Substitutions in a nanobody modelled against a RelE/ParE family toxin

The starting design is a nanobody that sits with its CDR2 and CDR3 loops against the strands and flanking helices of a type II toxin-antitoxin system RelE/ParE family toxin from Robertmurraya. All structures here are computed, so every effect on binding is a prediction and not a measurement.

Target: MEKILKQTEKKNKHLYSELIKKRQEIVNDPLIGTKLKGDLKEFRSLDFKFKGHELRICYAYYQEDNHVVFLYAGTRENFYDEVKRYVNR

Starting design: QVQLQESGGGLVQAGGSLRLSCAASGGISGFGAVAWFRQAPGKAREFAAGILSFRSITDYEDSVKGRFTISRDNAKNTMYLQMNSLKPEDTAVYYCAADEFAFLGGLVDPDNYFYWGKGTQVTVSS

Backbone model:
């Protein structure tokens, strides 16, 4: 599942281009994503559908620097396991 | 279009040092993940070093740990690999790789990187 972005690009460059467009939307308006709960409360996600895929971009927004750090782009199914593992390091 | 361009390769004697650079040009400044991979003749491409922008988390292949240091200069949109105490087995083509999203737990997998440079040859003589 963590390869879905790369694999999608090999088969469908339109999906990767859509992810990049959504990334730019977040940079232009970092508050567009929904704040996550629990252990992930410092992060936001932007959920959207594209060509039958349910996709999520997870990011952190640091208002003091107006800086966005992108942590994840992929399906919703593996999201919490992947992000929680890394956040607790 | 994002383009990655490596420089700094060459011939060096064992025990010597090289510093590789990877300059990013094109449309996207700032990457979520950047890494160096290497491919020796007749071998598969393997991970050498990587860095995530999230908390500047780094990872290194065991055989280079302690000798190689990956770093970024965000102002110049450039990544570096400092290679010290070079050995003949470090001889390889070194590839810069980058992706606009961080890959939690996945720095070592080349399939996680969308952008790739053309490679730069490093040859370490005994």

Numbering is sequential along each chain, with no antibody scheme applied. The binder's CDR3 lies along the target's Phe70–Ala73 strand and the helix bearing Tyr16 and Arg23. CDR2 meets target Phe43, Leu71 and Tyr86, while the CDR1 backbone hydrogen-bonds to target Arg23. Each candidate is built on, and compared with, the best design so far, called the reference. Substitutions always refer to the binder.

1. Leu104→Asn/Phe114→Leu alters two CDR3 residues, the first packed against target Glu82 and Tyr86, the second against Tyr16. Given this pair, the binder is predicted to bind about as well as before, and the reference stays. Leu114 still meets Tyr16, but polar Asn104 only grazes the target. Binder Asp99 and Phe101 lose contacts while Phe54 gains target Val87, which may partly compensate.

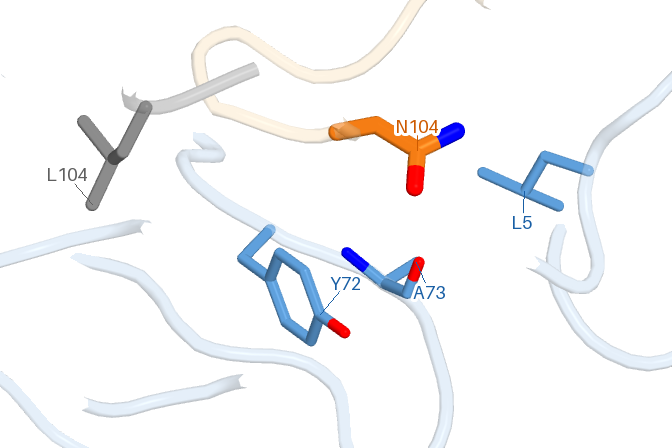
Leu104→Asn near target Leu5, Tyr72 and Ala73, with the old side chain gray, the new one orange and target residues blue. Dashes in these pictures mark polar contacts in a single prediction; some don't hold up in repeat predictions, and the text doesn't count them.

2. Phe101→Gly/Tyr115→Phe changes a CDR3 ring lodged among target Leu19, Ile20, Arg23, Ile57, Phe70 and Ala73, and another that brushes Tyr16. The candidate is modelled as a looser binder than the reference and is dropped. No reliable bound arrangement emerges. Glycine would leave a largely hydrophobic pocket empty, the likelier cause, although neither substitution is tested alone.

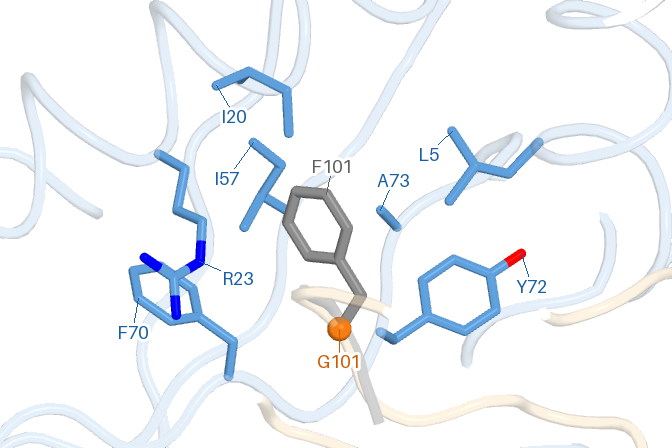
Phe101→Gly overlaid on the reference pose, among target Ile20, Arg23, Ile57, Phe70 and Ala73.

3. Phe54→Tyr/Phe103→Arg replaces a CDR2 ring resting on target Phe43 and Leu71 and a CDR3 ring just reaching Leu71. Predicted binding holds steady, so the reference is unchanged. Tyr54 keeps the packing, extends it to target Val69 and hydrogen-bonds to Glu42, while Arg103 makes only glancing contact. The new bond may merely repay the cost of taking a hydroxyl out of water.

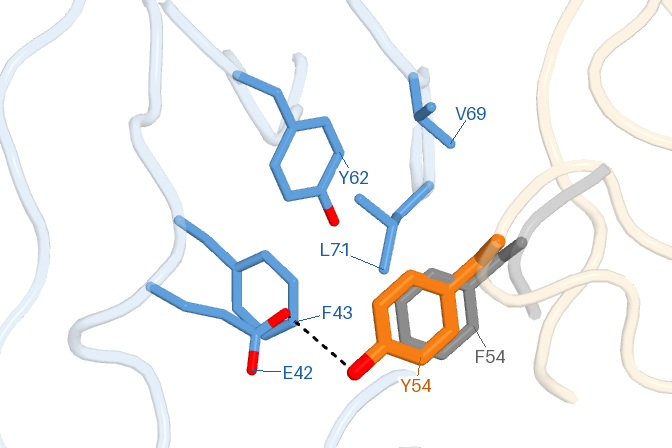
Phe54→Tyr with target Glu42, Phe43, Val69 and Leu71.

4. Glu100→Leu/Phe114→Tyr concerns CDR3 residues on one target helix, Glu100 against Ile20 and Arg23, and Phe114 against Tyr16. Should the binder carry both, its affinity is expected to rise, and this becomes the reference. Leu100 adds packing on target Tyr16, and Tyr114 reaches Lys10. Leucine plausibly suits this mostly nonpolar surface better than a carboxylate, but the two contributions cannot be separated.

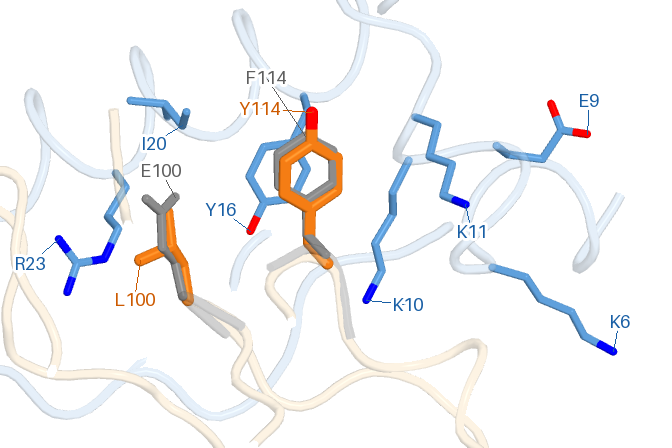
Glu100→Leu/Phe114→Tyr beside target Lys10, Tyr16, Ile20 and Arg23.

5. Phe103→Arg/Tyr114→Phe acts on CDR3 rings that now contact target Ala73 and the Lys10/Tyr16 pair, respectively. With these substitutions the binder is predicted to bind worse, and they are not kept. Salt bridges nevertheless form from Arg103 to target Glu9 and from binder Asp111 to Lys10, and Phe114 stays packed. Exposed ion pairs often contribute little, but the contacts do not clearly explain the decline.

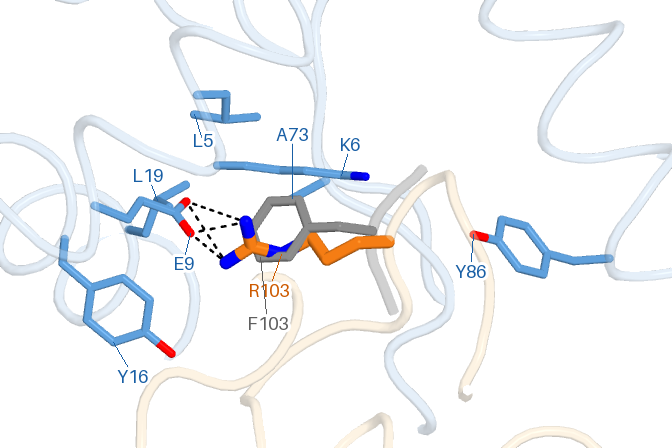
Phe103→Arg near target Lys6, Glu9 and Ala73.

6. Ala33→Ser/Ser53→Lys/Phe103→Pro spans all three loops. Ala33 has no lasting contact, Ser53 skims target Val69, and Phe103 lies on Ala73. The candidate is computed to bind more tightly than the reference and replaces it. Lys53 packs on Val69 and Ser33 stays uninvolved. New backbone hydrogen bonds link Pro103 to target Tyr86 and binder Ala102 to Leu71, though Phe101 loses Arg23. Proline may hold CDR3 in a shape that fits the strand, but its effect is not isolated.

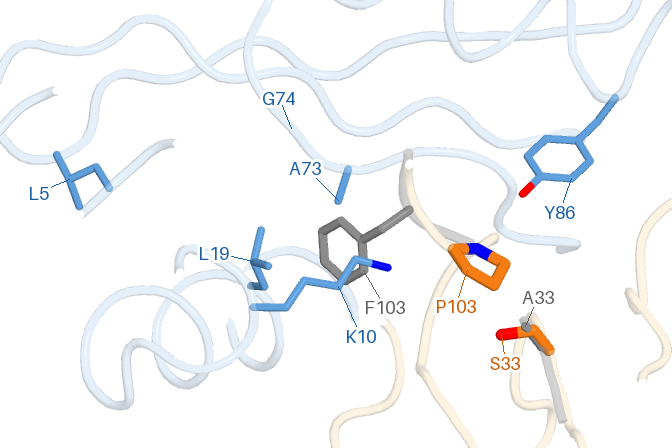
Phe103→Pro and Ala33→Ser, with target Leu5, Ala73 and Tyr86.

7. Gly30→Ala/Ile57→Val/Ala102→Ser involves three contact points. Gly30 of CDR1 bonds to target Arg23, Ile57 of CDR2 packs on Tyr86 and Arg89, and Ala102 of CDR3 bonds to Leu71 and lies against Tyr86. Modelled binding deteriorates, and the reference stands. Ala30 and Ser102 preserve their contacts, but the shorter Val57 disengages, and binder Ser29 and Gly106 lose backbone hydrogen bonds. These losses may together account for the result.

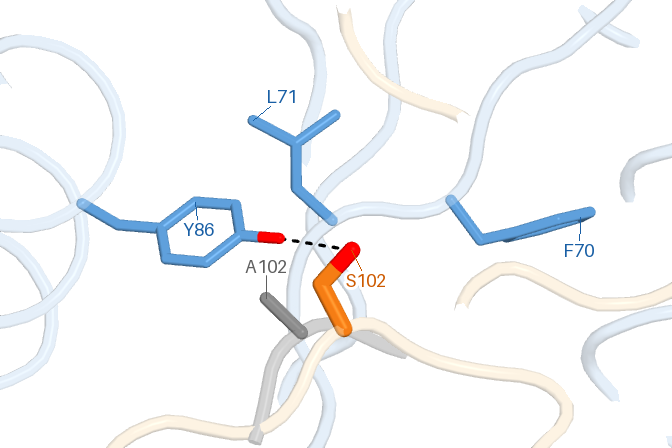
Ala102→Ser beside target Phe70, Leu71 and Tyr86.

8. Leu52→Val shortens a CDR2 side chain packed on target Tyr86. Should the binder carry it, affinity is predicted to increase, and the candidate becomes the reference. Val52 retains Tyr86 and binder Phe54 now packs there too, although Gly106 gives up its hydrogen bond to that residue. The smaller side chain probably lets the two aromatic rings approach each other.

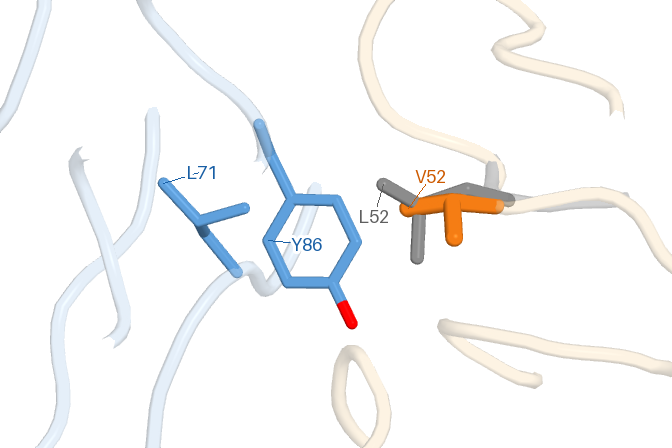
Leu52→Val with target Leu71 and Tyr86.

9. Leu100→Glu/Phe101→Trp changes the CDR3 leucine on target Tyr16 and Arg23 and the neighbouring ring in the pocket. Given these, the binder is expected to bind far worse, and both are discarded. The model finds no dependable pose. Since earlier designs dock with Glu100, the more plausible obstacle is a tryptophan too large for the pocket.

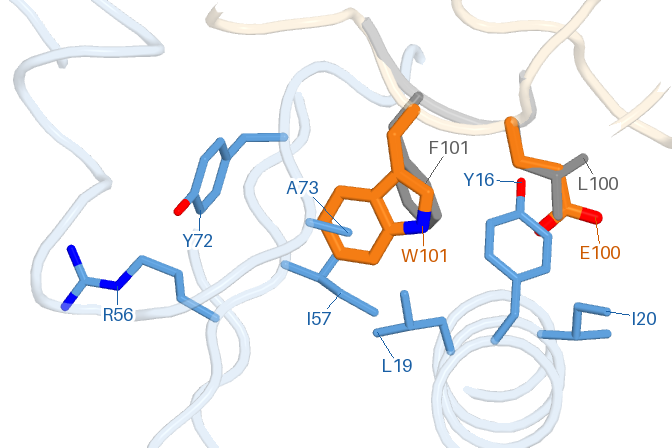
Phe101→Trp/Leu100→Glu overlaid on the reference pose, with target Tyr16, Leu19, Ile20 and Ile57.

10. Gly32→Phe adds a ring at a CDR1 position that only just meets target Phe70. The candidate is predicted to bind much more loosely than the reference, which is retained. Phe32 packs along target Val69, Phe70 and Leu71, but binder Phe101 loses Tyr72. A side chain here may crowd CDR3 or strain a backbone shape that needs glycine, outweighing the added packing.

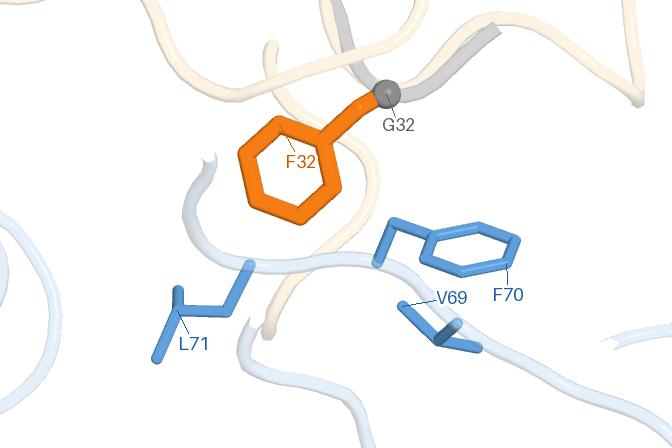
Gly32→Phe against target Val69, Phe70 and Leu71.

11. Asp99→Ile/Gly105→Ile replaces CDR3 residues that hydrogen-bond to target Tyr16 and, through the backbone, to Glu82. Predicted binding falls sharply, and the pair is rejected. The complex has no trustworthy pose. Isoleucine cannot reproduce the aspartate's hydrogen bond and restricts the backbone far more than glycine, so either change could be responsible.

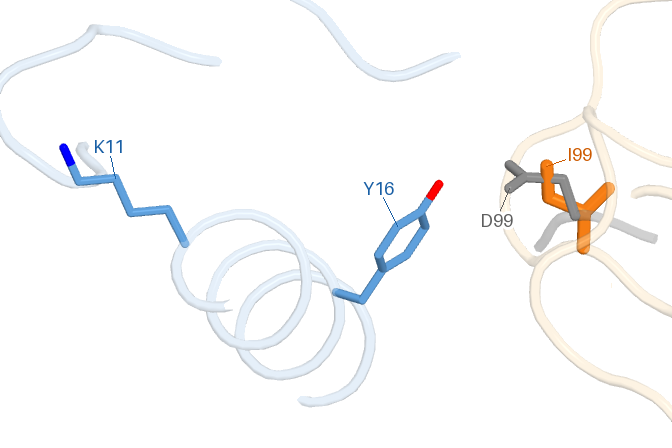
Asp99→Ile near target Lys11 and Tyr16.

12. Gly32→Ala/Phe101→Gly alters the CDR1 glycine beside target Phe70 and the pocket-filling CDR3 ring. Should the binder carry both, its affinity is expected to drop steeply, so neither goes forward. Its placement on the target is uncertain. As in candidate 2, an emptied pocket is a likely cause, and a methyl group at position 32 may add strain.

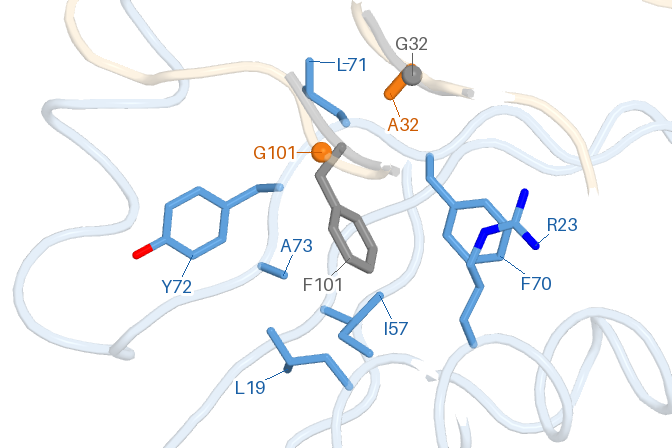
Phe101→Gly/Gly32→Ala overlaid on the reference pose, with target Leu19, Arg23, Ile57 and Phe70.

13. Lys53→Ser/Ser56→Gly trims two CDR2 residues, the first packed on target Val69 and the second without a persistent contact. With this pair the binder is predicted to bind better, and it becomes the reference. Neither new residue engages appreciably. Elsewhere, binder Ile28 gains target Ile20, Phe101 gains Leu71, and the Leu100 backbone bond moves from Tyr16 to Arg23. The benefit seems indirect, perhaps from a more relaxed CDR2 turn.

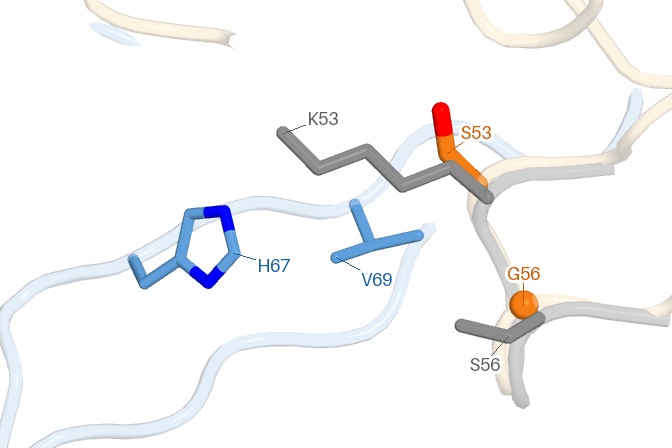
Lys53→Ser/Ser56→Gly near target His67 and Val69.

14. Leu107→Arg/Val108→Pro lies at the CDR3 periphery, where Leu107 grazes target Tyr86 and Arg89, and Val108 makes no regular contact. The candidate is modelled as a far looser binder than the reference and is set aside. No convincing complex is obtained. Arginine would bring positive charge toward target Arg89, and proline could distort the loop.

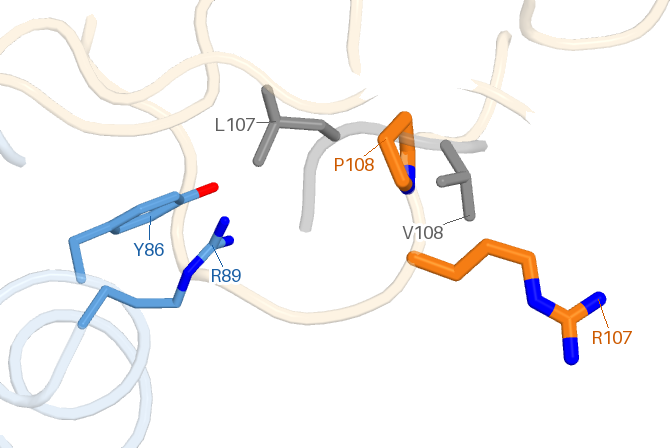
Leu107→Arg/Val108→Pro overlaid on the reference pose, beside target Tyr86 and Arg89.

15. Gly32→Arg/Arg55→Thr changes the CDR1 glycine, now close to target Arg23 and Phe70, and a CDR2 arginine that forms a salt bridge with Glu42 and bonds to the Val87 backbone. Computed binding weakens greatly, leaving the reference in place. The pose is unresolved. Threonine lacks the charge and reach for those interactions, while Arg32 would put bulk and like charge near target Arg23. Both may contribute.

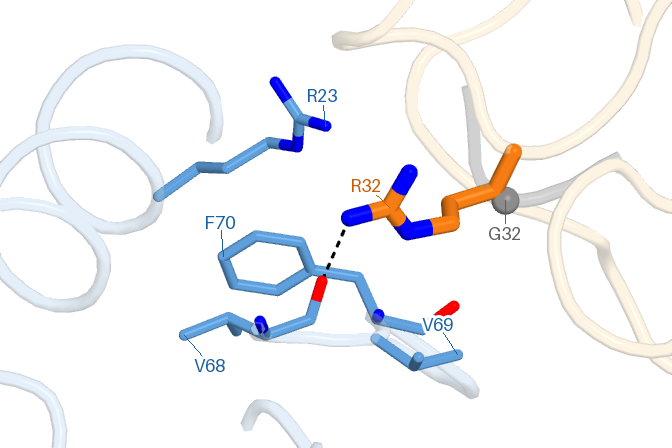
Gly32→Arg near target Arg23, Val69 and Phe70.

16. Phe31→Leu replaces a CDR1 ring in only marginal contact with target Arg23. Should the binder carry it, predicted affinity declines, and it is not adopted. Leu31 is equally marginal, but the contacts gained in candidate 13 by binder Ile28, Leu100 and Phe101 disappear. Phe31 therefore seems to brace the loops that do the binding.

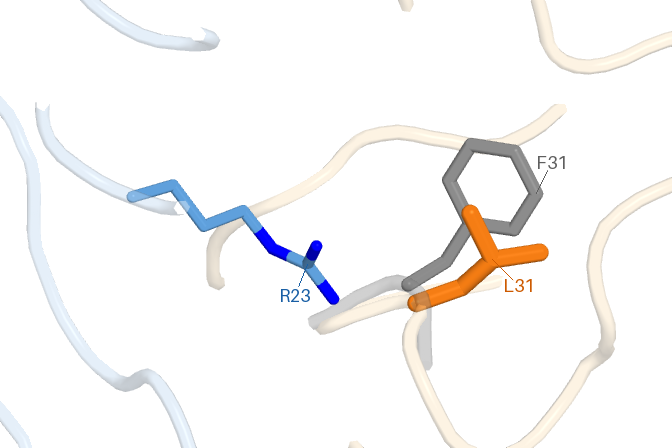
Phe31→Leu beside target Arg23.

17. Ile28→Leu/Phe31→Leu/Leu107→Arg combines that substitution with changes to the CDR1 residue on target Ile20 and the CDR3 leucine near Arg89. Given all three, the binder is expected to bind much worse, and the reference holds. Leu28 detaches, Arg107 sits close to the like-charged Arg89, and binder Val52 and Phe54 leave target Tyr86. Repulsion and lost packing plausibly compound the cost of Leu31.

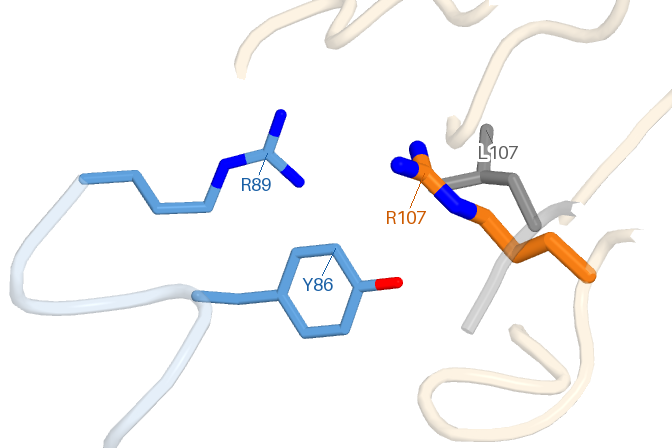
Leu107→Arg with target Tyr86 and Arg89.

18. Ile28→Leu/Val108→Pro pairs the CDR1 contact on target Ile20 with the CDR3 valine that stays clear of the target. The candidate is computed to be a far weaker binder than the reference and is not retained. Leu28 scarcely reaches Ile20 and Pro108 remains disengaged. Binder Thr58 loses its bond to target Arg89 and Phe101 loses Leu71, suggesting a shift across the loops.

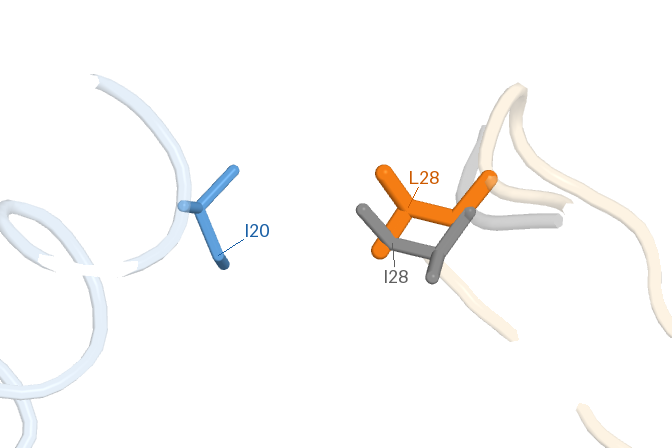
Ile28→Leu beside target Ile20.

19. Phe31→Leu/Val108→Pro joins the CDR1 position near target Arg23 with the same non-contacting valine. Predicted binding deteriorates severely, and the reference is kept. Neither new residue gains a contact, while binder Ile28, Ser29 and Phe54 lose target Ile20, Arg23 and Val87, respectively. The decline exceeds that for Leu31 alone, implicating Pro108, perhaps through its constraint on the CDR3 backbone.

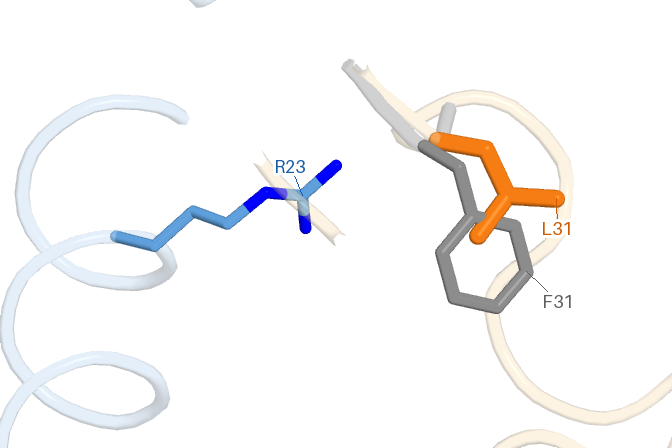
Phe31→Leu with target Arg23.

The best design overall is candidate 13, which has a confidently modelled interface and is predicted to bind far better than the start. It carries Ala33→Ser/Leu52→Val/Ser56→Gly/Glu100→Leu/Phe103→Pro/Phe114→Tyr, with position 53 back at serine.

Final design: QVQLQESGGGLVQAGGSLRLSCAASGGISGFGSVAWFRQAPGKAREFAAGIVSFRGITDYEDSVKGRFTISRDNAKNTMYLQMNSLKPEDTAVYYCAADLFAPLGGLVDPDNYYYWGKGTQVTVSS

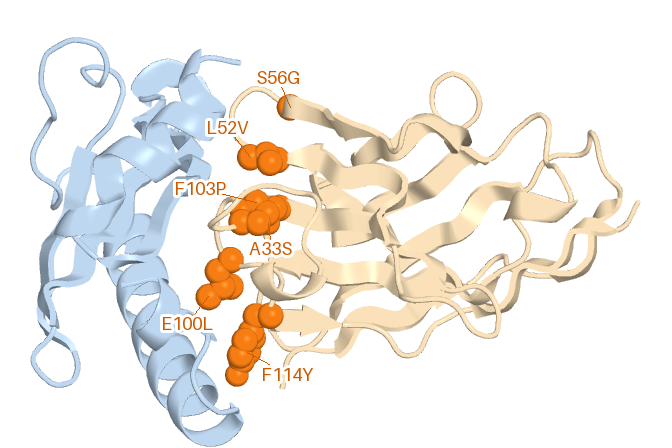
The final complex, with the target pale blue, the binder pale orange and side chains that differ from the start as orange spheres.

For this target, the predictions favor a phenylalanine at binder position 101, filling the pocket formed by target Leu19, Arg23, Ile57 and the Phe70–Ala73 strand. Around it, they favor nonpolar Leu100, hydrogen-bonding Asp99 and aromatic Tyr114 against target Tyr16. They also favor an Ala102–Pro103–Leu104–Gly105 segment whose backbone bonds to target Leu71, Tyr86 and Glu82. In CDR2, the preferred arrangement is a compact Val52, an aromatic residue at 54 and Ile57 around target Tyr86, with positively charged Arg55 facing Glu42. In CDR1, it is Ile28 on target Ile20, backbone bonds to Arg23, and a supporting Phe31 and Gly32.

The predictions disfavor glycine or tryptophan at 101, side chains at 32, a smaller residue at 31, proline at 108 and positive charge near target Arg89, though several of these appear only in combination. Added contacts do not ensure better modelled binding, and residues that hardly meet the target can still matter, probably by setting loop shape.